# Fitting a minibinder to the strand surface of YocH

How does a small helical protein grip a surface where greasy side chains sit among polar amides and exposed backbone? Covering nonpolar groups is generally favorable, but any polar group buried along with them needs a partner to replace the water it loses. That was the problem posed by this site on the cell wall-binding protein YocH from Jeotgalibaca porci.

Target sequence, possibly a single domain of the protein: MAAENAEKETEPAKEESNEKPKEDTSKEEVPTSGATRMMESTAYSYSEPGSGHITASGLDLYDNPQAIAVDPSVIPLNSIVNVEGYGVAIAADTGGAIKGNIIDVHFTTVEKCVAWGRRQVKVTVMS

Starting minibinder, 64 residues: RRNFFAAFRDDIKRRLARGEDVTDADFERWYDDYERENGGDPAMPLSRRPARGMFLHFLRQAAQ

The predicted pose of the binder on its target:
């Protein structure tokens, strides 16, 4: 854990600008496990051309392949999420086609990506 | 079973902000507690290796 020379952290605006106050709505969905949404999911693999293995937030998929790509304006980078059928993962990546209500779950092989296909999944933001 | 992950991340941040050490033993304690409370839940599978990967990633991020 020696990365201290990379940490010339330029202090951002301050504390929480907004409020990320509560899950949205009028459902009685009081915080049981954080905010939950239905999202459309595809899959990708670092073994595909153009994917690479270092995610947008600096996670090395060789070290931790259990990660997803998200639209950061919808699910902040480095959020911990549970994706139905995929498991608990970190939202560590982005992609040009991954915007809005779409996510892209990572597998180490294209075979698993094909088996995943395109599906609707419940996504719960845990942290 | 909820909030284990929020507690996980918050604890890392809080301890580093106080100048305390965050070690692999801290991860192991957290994961043992997580597994005891949540380890049989097929709806939220998380094995030790990905969990450790998350721990190391967040530790690196918080130490920025």
């Amino acid at each position: 854990m020696a990365a201290e020379n990379a940490e010339k952290e330029t202090e951002p605006a301050k504390e929480e600008s907004n409020e990320k106050p509560k899950e949205d709505t009028s459902k009685e969905e009081v915080p049981t496990s954080g905010a939950t949404r239905m999202m459309e999911s595809t899959a990708y693999s670092y073994s595909e051309p153009g994917s690479g293995h270092i995610t947008a937030s600096g996670l090395d998929l060789y070290d931790n392949p259990q990660a997803i790509a998200v639209d950061p304006s919808v699910i902040p980078l480095n959020s911990i999420v549970n994706v139905e059928g995929y498991g608990v993962a970190i939202a560590a990546d982005t992609g040009g086609a991954i915007k809005g209500n779409i996510i892209d779950v990572h597998f180490t092989t294209v075979e698993k990506c094909v088996a995943w296909g395109r599906r609707q999944v419940k996504v719960t933001v845990m942290s | 079973r909820r909030n284990f992950f929020a507690a996980f991340r918050d604890d890392i941040k809080r301890r580093l902000a106080r100048g305390e050490d965050v070690t692999d033993a801290d991860f192991e304690r957290w994961y043992d507690d997580y597994e005891r409370e949540n380890g049989g839940d097929p709806a939220m599978p998380l094995s030790r290796r990905p969990a450790r990967g998350m721990f190391l990633h967040f530790l690196r991020q918080a130490a920025q």

All structures and outcomes here were computed, and none was confirmed by experiment.

In the starting model, the binder's helix 1 lay against target N78, I80 and M126. A binder loop, residues 43 to 46, ran along target N82, G87 and V88. Helix 3 covered target I80 and I90 and reached the loops carrying S57, L59, N64 and Q66. This design was the first lead, and each mutation was made on whichever design led at the time.

## 1. A43P

Binder A43, in the loop, made a hydrogen bond from its backbone to target N82. For binding to the target, A43P was predicted to be strongly detrimental. The variant could not be placed reliably on the target. Proline restricts backbone angles and has no amide hydrogen, so it may have disrupted the geometry of that bond.

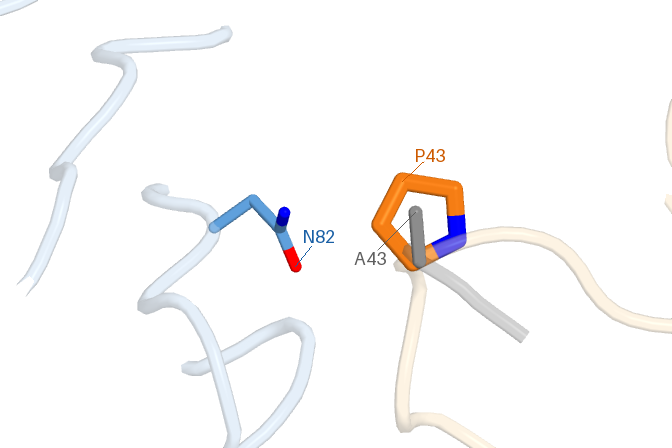
A43P beside target N82, overlaid on the earlier pose, with the old side chain gray, the new one orange and the target blue. These views use one predicted model apiece and draw its polar contacts as dashes; the discussion ignores those that don't recur across predictions.

## 2. G53L

Binder G53, in helix 3, only grazed target N64. Given G53L, the variant was expected to fall short of the current lead in binding the target. No dependable binding arrangement emerged. Glycine allows a close approach, and there may have been too little room for leucine beside this polar target loop.

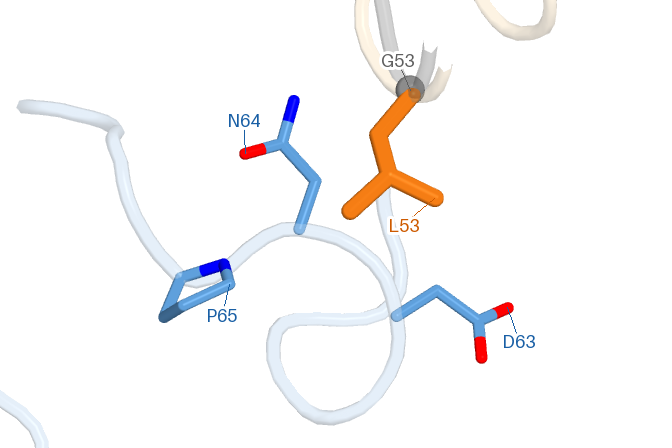
G53L overlaid on the earlier pose, near target D63, N64 and P65.

## 3. V22L

Binder V22 sat in a loop and had no consistent contact with the target. What V22L did, basically, was sharply reduce predicted binding. The position of the binder became uncertain, which the contacts did not explain. An indirect effect on the binder's own fold was one possibility.

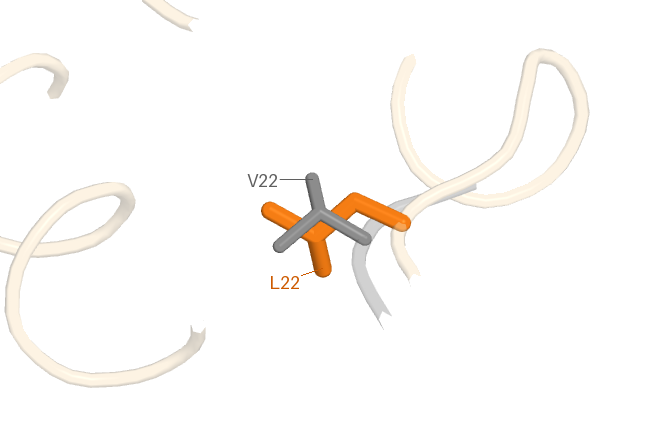
V22L overlaid on the earlier pose, with no target residue close enough to draw.

## 4. Q64E

Binder Q64, the C-terminal residue, made no lasting contact with the target. For binding, Q64E was predicted to be about neutral. The glutamate found no steady partner either, so the added charge probably stayed in solvent. The mutation was not carried forward.

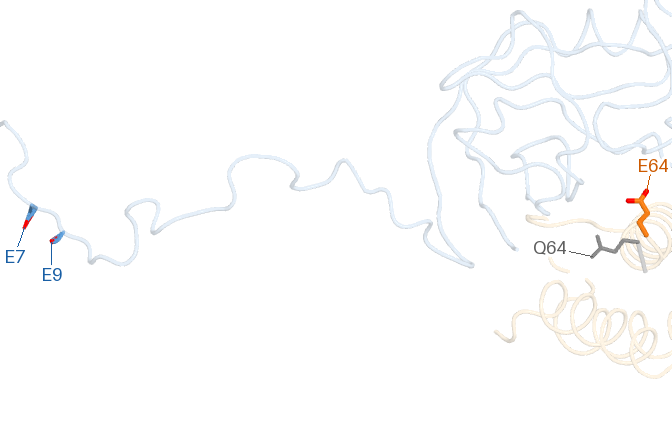
Q64E with target E7 and E9.

## 5. L46A

Binder L46, in the loop, rested against target V88. With L46A, the variant was expected to bind far less well than the current lead. The model no longer settled on a clear complex. Trimming leucine to a methyl group likely removed nonpolar cover from target V88 that helped seat the loop.

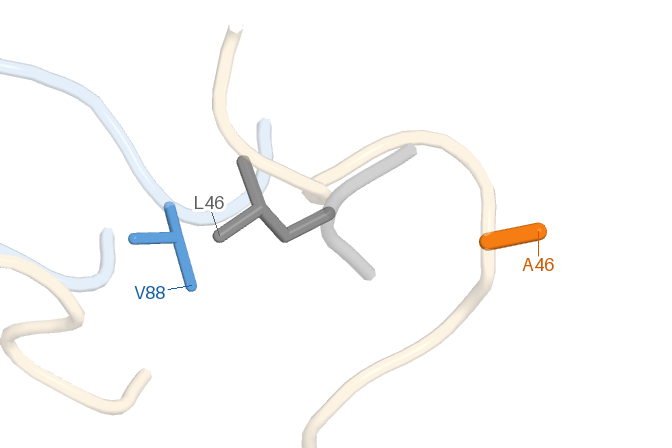
L46A overlaid on the earlier pose, beside target V88.

## 6. P45I

Binder P45 lay against target G87 and shared a backbone-to-backbone hydrogen bond with target V88. In the prediction, P45I reduced binding. There was no trustworthy placement from which to read new contacts. Isoleucine is also nonpolar, which suggested that proline's shape or backbone restraint mattered more than greasiness alone.

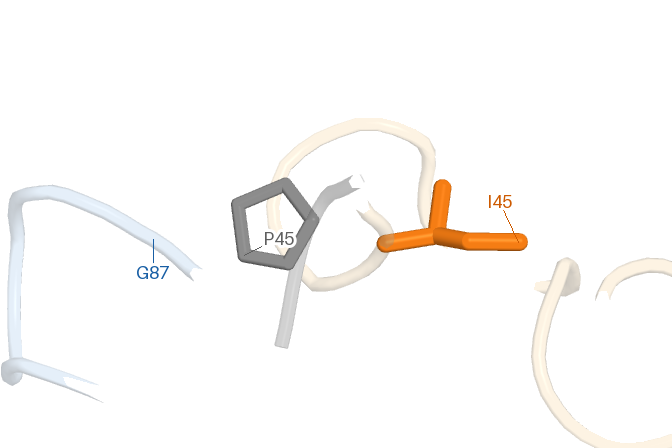
P45I overlaid on the earlier pose, beside target G87.

## 7. F5Y

Binder F5, in helix 1, pressed against target I80 and M126. For modelled binding, F5Y was detrimental. The variant's docking was uncertain. Tyrosine adds only a hydroxyl, but that group may have been costly to strip of water among nonpolar side chains.

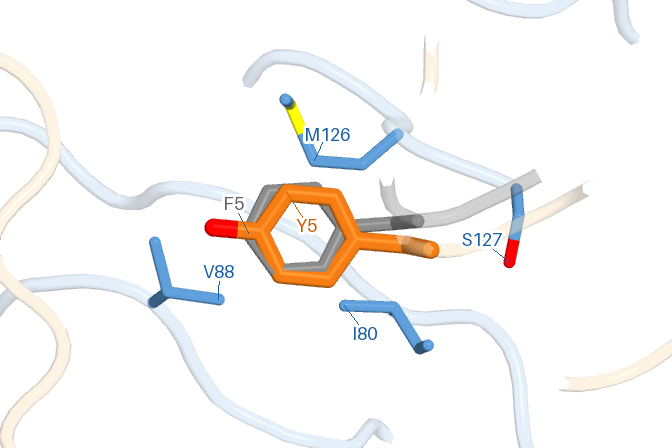
F5Y with target I80, V88, M126 and S127.

## 8. P45D

This round put aspartate in place of binder P45, the loop residue that met target G87 and V88. Given P45D, the variant was expected to trail the current lead in binding. No well-defined complex was obtained. Losing the ring probably loosened the loop, and a carboxylate would be a poor match for the nearby nonpolar surface.

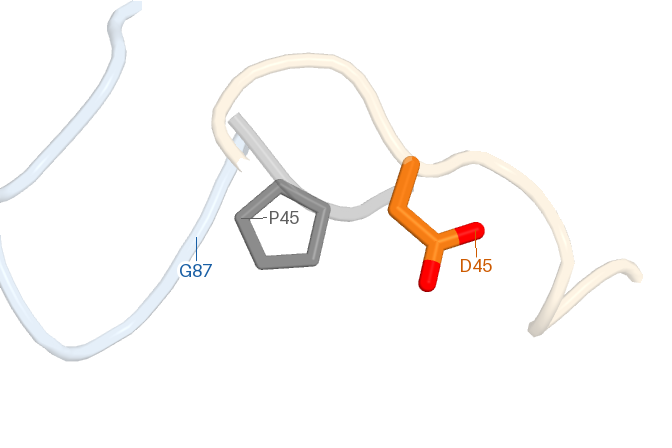
P45D overlaid on the earlier pose, next to target G87.

## 9. H57F

Binder H57, in helix 3, touched target L59 and I90 and hydrogen-bonded to target N78. What H57F did was greatly boost predicted binding, and the variant became the current lead.

Binder F57 still met target L59 and I90, and now leaned on N78 without a hydrogen bond. Elsewhere, binder F8 gained contact with target I80, while binder M54 lost target V88 and A89. The more hydrophobic ring probably suited the leucine and isoleucine well enough to outweigh the lost bond. A surface hydrogen bond often nets little, because water can satisfy both partners.

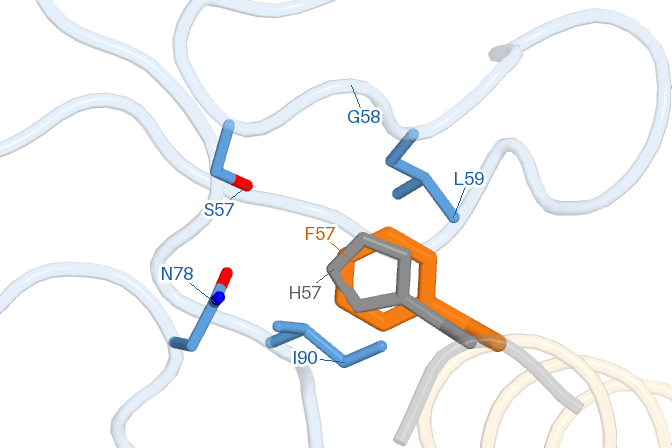
H57F among target S57, G58, L59, N78 and I90.

## 10. F58S

Binder F58, next along helix 3, covered target N78, I80 and I90 in the current lead. For binding to the target, F58S was computed to be detrimental. The serine made no consistent target contact. It was presumably too short and too polar to replace a ring spanning both isoleucines.

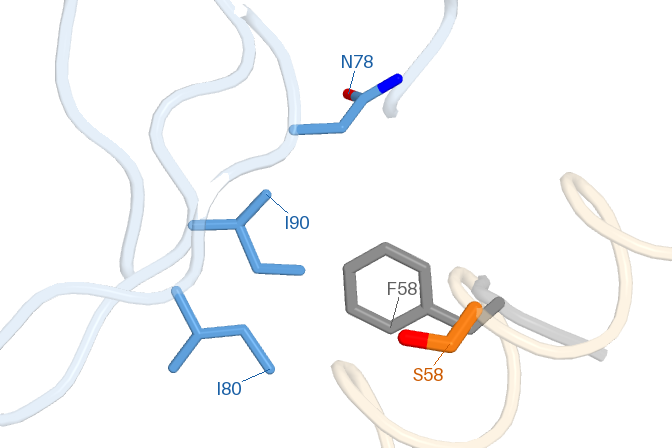
F58S with target N78, I80 and I90.

## 11. P45A

Binder P45 still touched target G87 and bonded to the backbone of target V88. Given P45A, the variant was expected to fall far short of the current lead in binding.

The alanine only brushed target V88, and the backbone bond was gone. Binder F8 and R9 lost their packing against target I80, and binder M44 left target N82, although binder M54 regained target V88 and A89. Proline seemed to hold the loop in a shape that paired with the target strand, with consequences reaching helix 1.

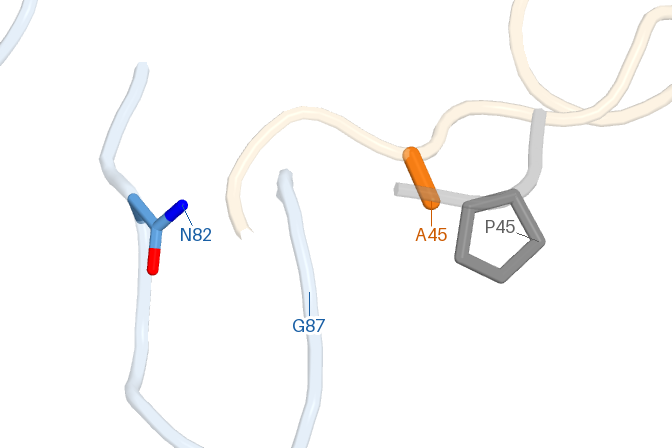
P45A with target N82 and G87.

## 12. P50I

Binder P50, early in helix 3, sat against target Q66. P50I boosted predicted binding, so it was carried forward with H57F in the current lead. The isoleucine kept the same partner, while binder F8 lost its contact with target I80. The contacts therefore did not explain the gain. Isoleucine may have fitted the space better, or removing proline may have let the helix adjust.

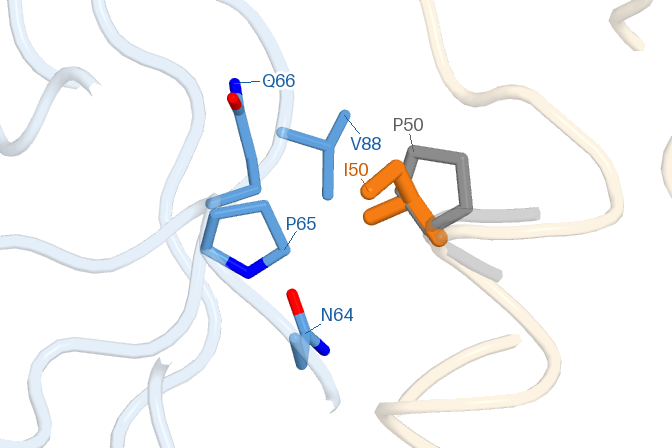
P50I with target N64, P65, Q66 and V88.

## 13. M54R

Binder M54, in helix 3, now lay on target I80 and I90. For binding, M54R was predicted to be severely detrimental. The binder had no reliable position on the target. Arginine probably brought a bulky, charged group into a nonpolar patch with nothing to compensate for its burial.

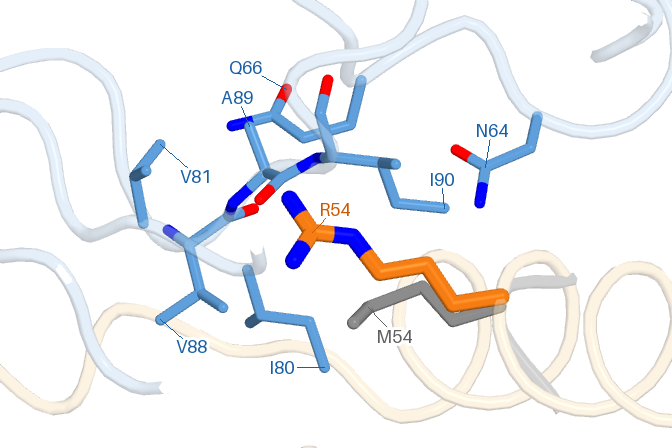
M54R overlaid on the earlier pose, among target residues including I80, V88, A89 and I90.

## 14. F5E

In the current lead, binder F5 contacted target I80, V88 and M126. With F5E, the variant was expected to bind much more weakly. No convincing complex formed in the model. Glutamate removed the broad aromatic face and offered a charge to hydrophobic partners, and both changes likely hurt.

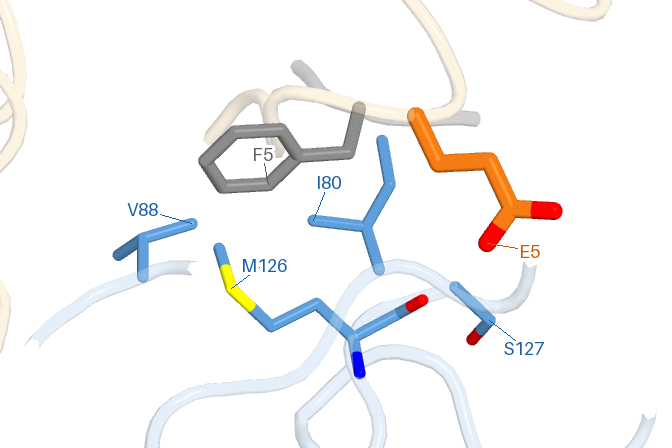
F5E with target I80, V88, M126 and S127.

## 15. M44S

Binder M44, in the loop, stretched across target N82 and M126. What M44S did, basically, was cut computed binding by a wide margin. The serine touched and hydrogen-bonded to target N82 but no longer reached M126, while binder M54 picked up target A89. The new bond apparently could not repay the lost packing between the methionines.

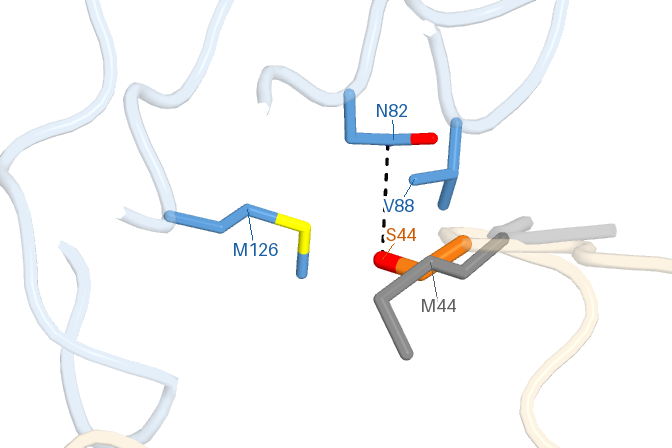
M44S with target N82, V88 and M126.

## 16. M54V

Here valine replaced binder M54, which bridged target I80 and I90. For predicted binding, M54V was highly detrimental.

The valine kept only target I80. Binder F58 also lost target N78 and I90, and the backbone bond between binder P45 and target V88 disappeared. Being nonpolar was evidently not enough. Valine is short, branches close to the backbone and is less suited to helices, so it may have shifted how the whole binder sat.

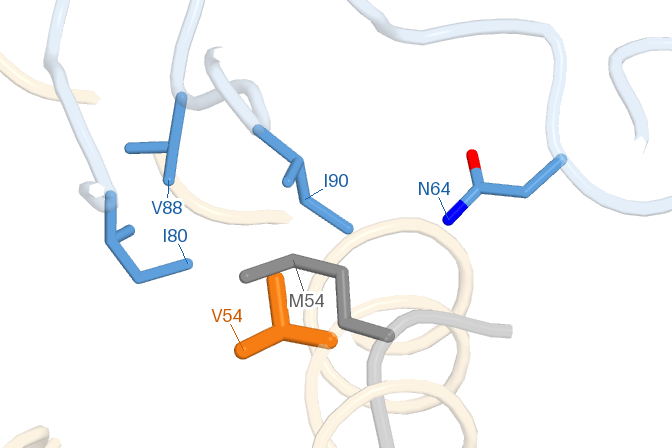
M54V with target N64, I80, V88 and I90.

## 17. F5Y

F5Y came up again, now alongside H57F and P50I, where binder F5 touched target I80, V88 and M126. Given this mutation, the variant was expected to lag far behind the current lead in binding. The tyrosine kept target I80 and M126 but lost V88, and binder M54 traded target I80 for A89. Together with round 7, this suggested that the patch accommodated the hydroxyl poorly in either background.

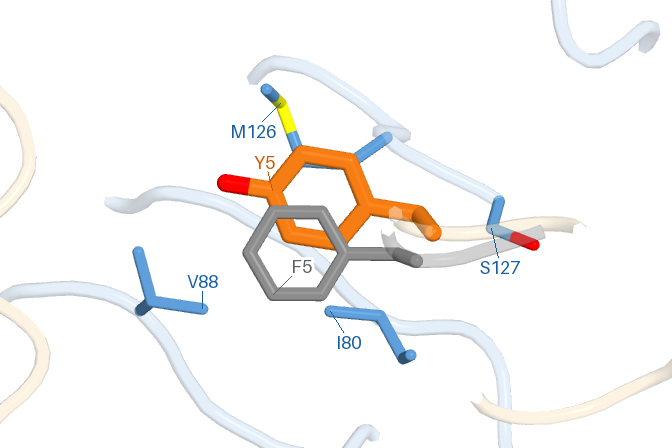
F5Y beside target I80, V88, M126 and S127.

## 18. P45Q

Glutamine took the place of binder P45, against target G87 and the V88 backbone. P45Q lowered modelled binding. The new residue just skimmed target V88, without the backbone bond. Binder M44 lost target N82, and binder F57 lost target I90. Small, branched, charged and neutral polar replacements had all fared worse, which pointed to proline's ring as the useful feature.

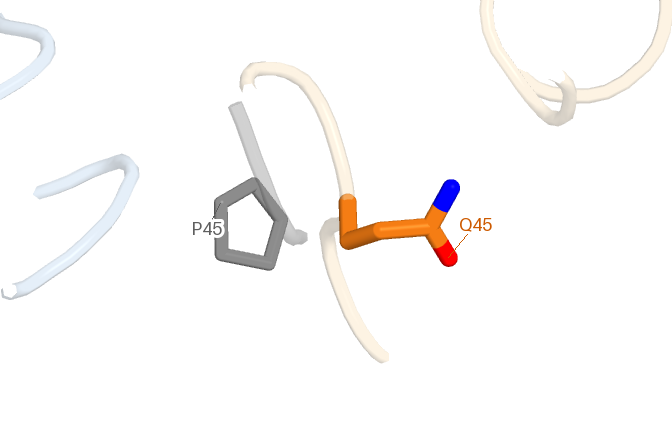
P45Q, with the earlier binder overlaid on the new pose and no target residue close enough to draw.

## 19. M44Y

Tyrosine replaced binder M44, the loop residue lying across target N82 and M126. For binding to the target, M44Y was predicted to be detrimental. The tyrosine touched the same partners, so the contacts alone did not account for the drop. A rigid ring may have conformed less well than flexible methionine, while retaining the reach that serine lacked.

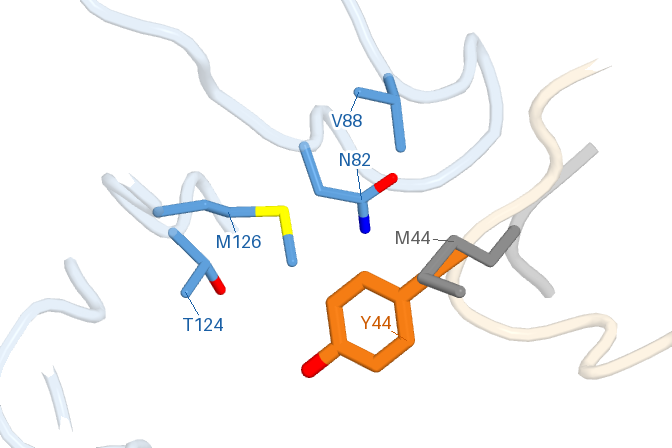
M44Y with target N82, V88, T124 and M126.

## What this target wants from a binder

The best design overall was H57F/P50I. It was predicted to bind far better than the starting design, and its interface was modelled with confidence.

Final sequence: RRNFFAAFRDDIKRRLARGEDVTDADFERWYDDYERENGGDPAMPLSRRIARGMFLFFLRQAAQ

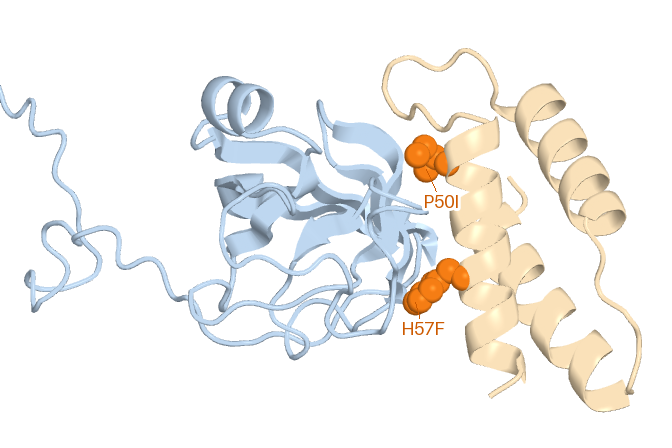
The whole final complex, with the target pale blue, the binder pale orange and the H57F/P50I side chains as orange spheres.

The predictions favored well-fitted nonpolar cover over target L59, I80, V88, I90 and M126. On the binder, that meant phenylalanine at 5, 57 and 58, long and flexible methionine at 44 and 54, and leucine at 46. Isoleucine was preferred to proline at binder position 50, beside target Q66.

They also favored preserving the binder's backbone shape, with alanine at 43 bonded to target N82, proline at 45 paired with target V88, and glycine at 53 near target N64. Hydrogen bonds ran from binder N3 to target S33 and M126, from binder R9 to the backbone of target N78 and S127, and from binder Q61 to the backbone of target S57. Those three binder positions were never mutated, so their importance remained untested.

On the binder, the predictions argued against charge at 5 or 54, a hydroxyl on the ring at 5, shorter side chains at 44, 46, 54 or 58, and added bulk at 44 or 53. They also disfavored introducing proline at 43, removing it at 45, and swapping V22 for leucine, even though V22 lay outside the interface. At both 44 and 57, the side chain with better nonpolar coverage was favored over the one that made a hydrogen bond.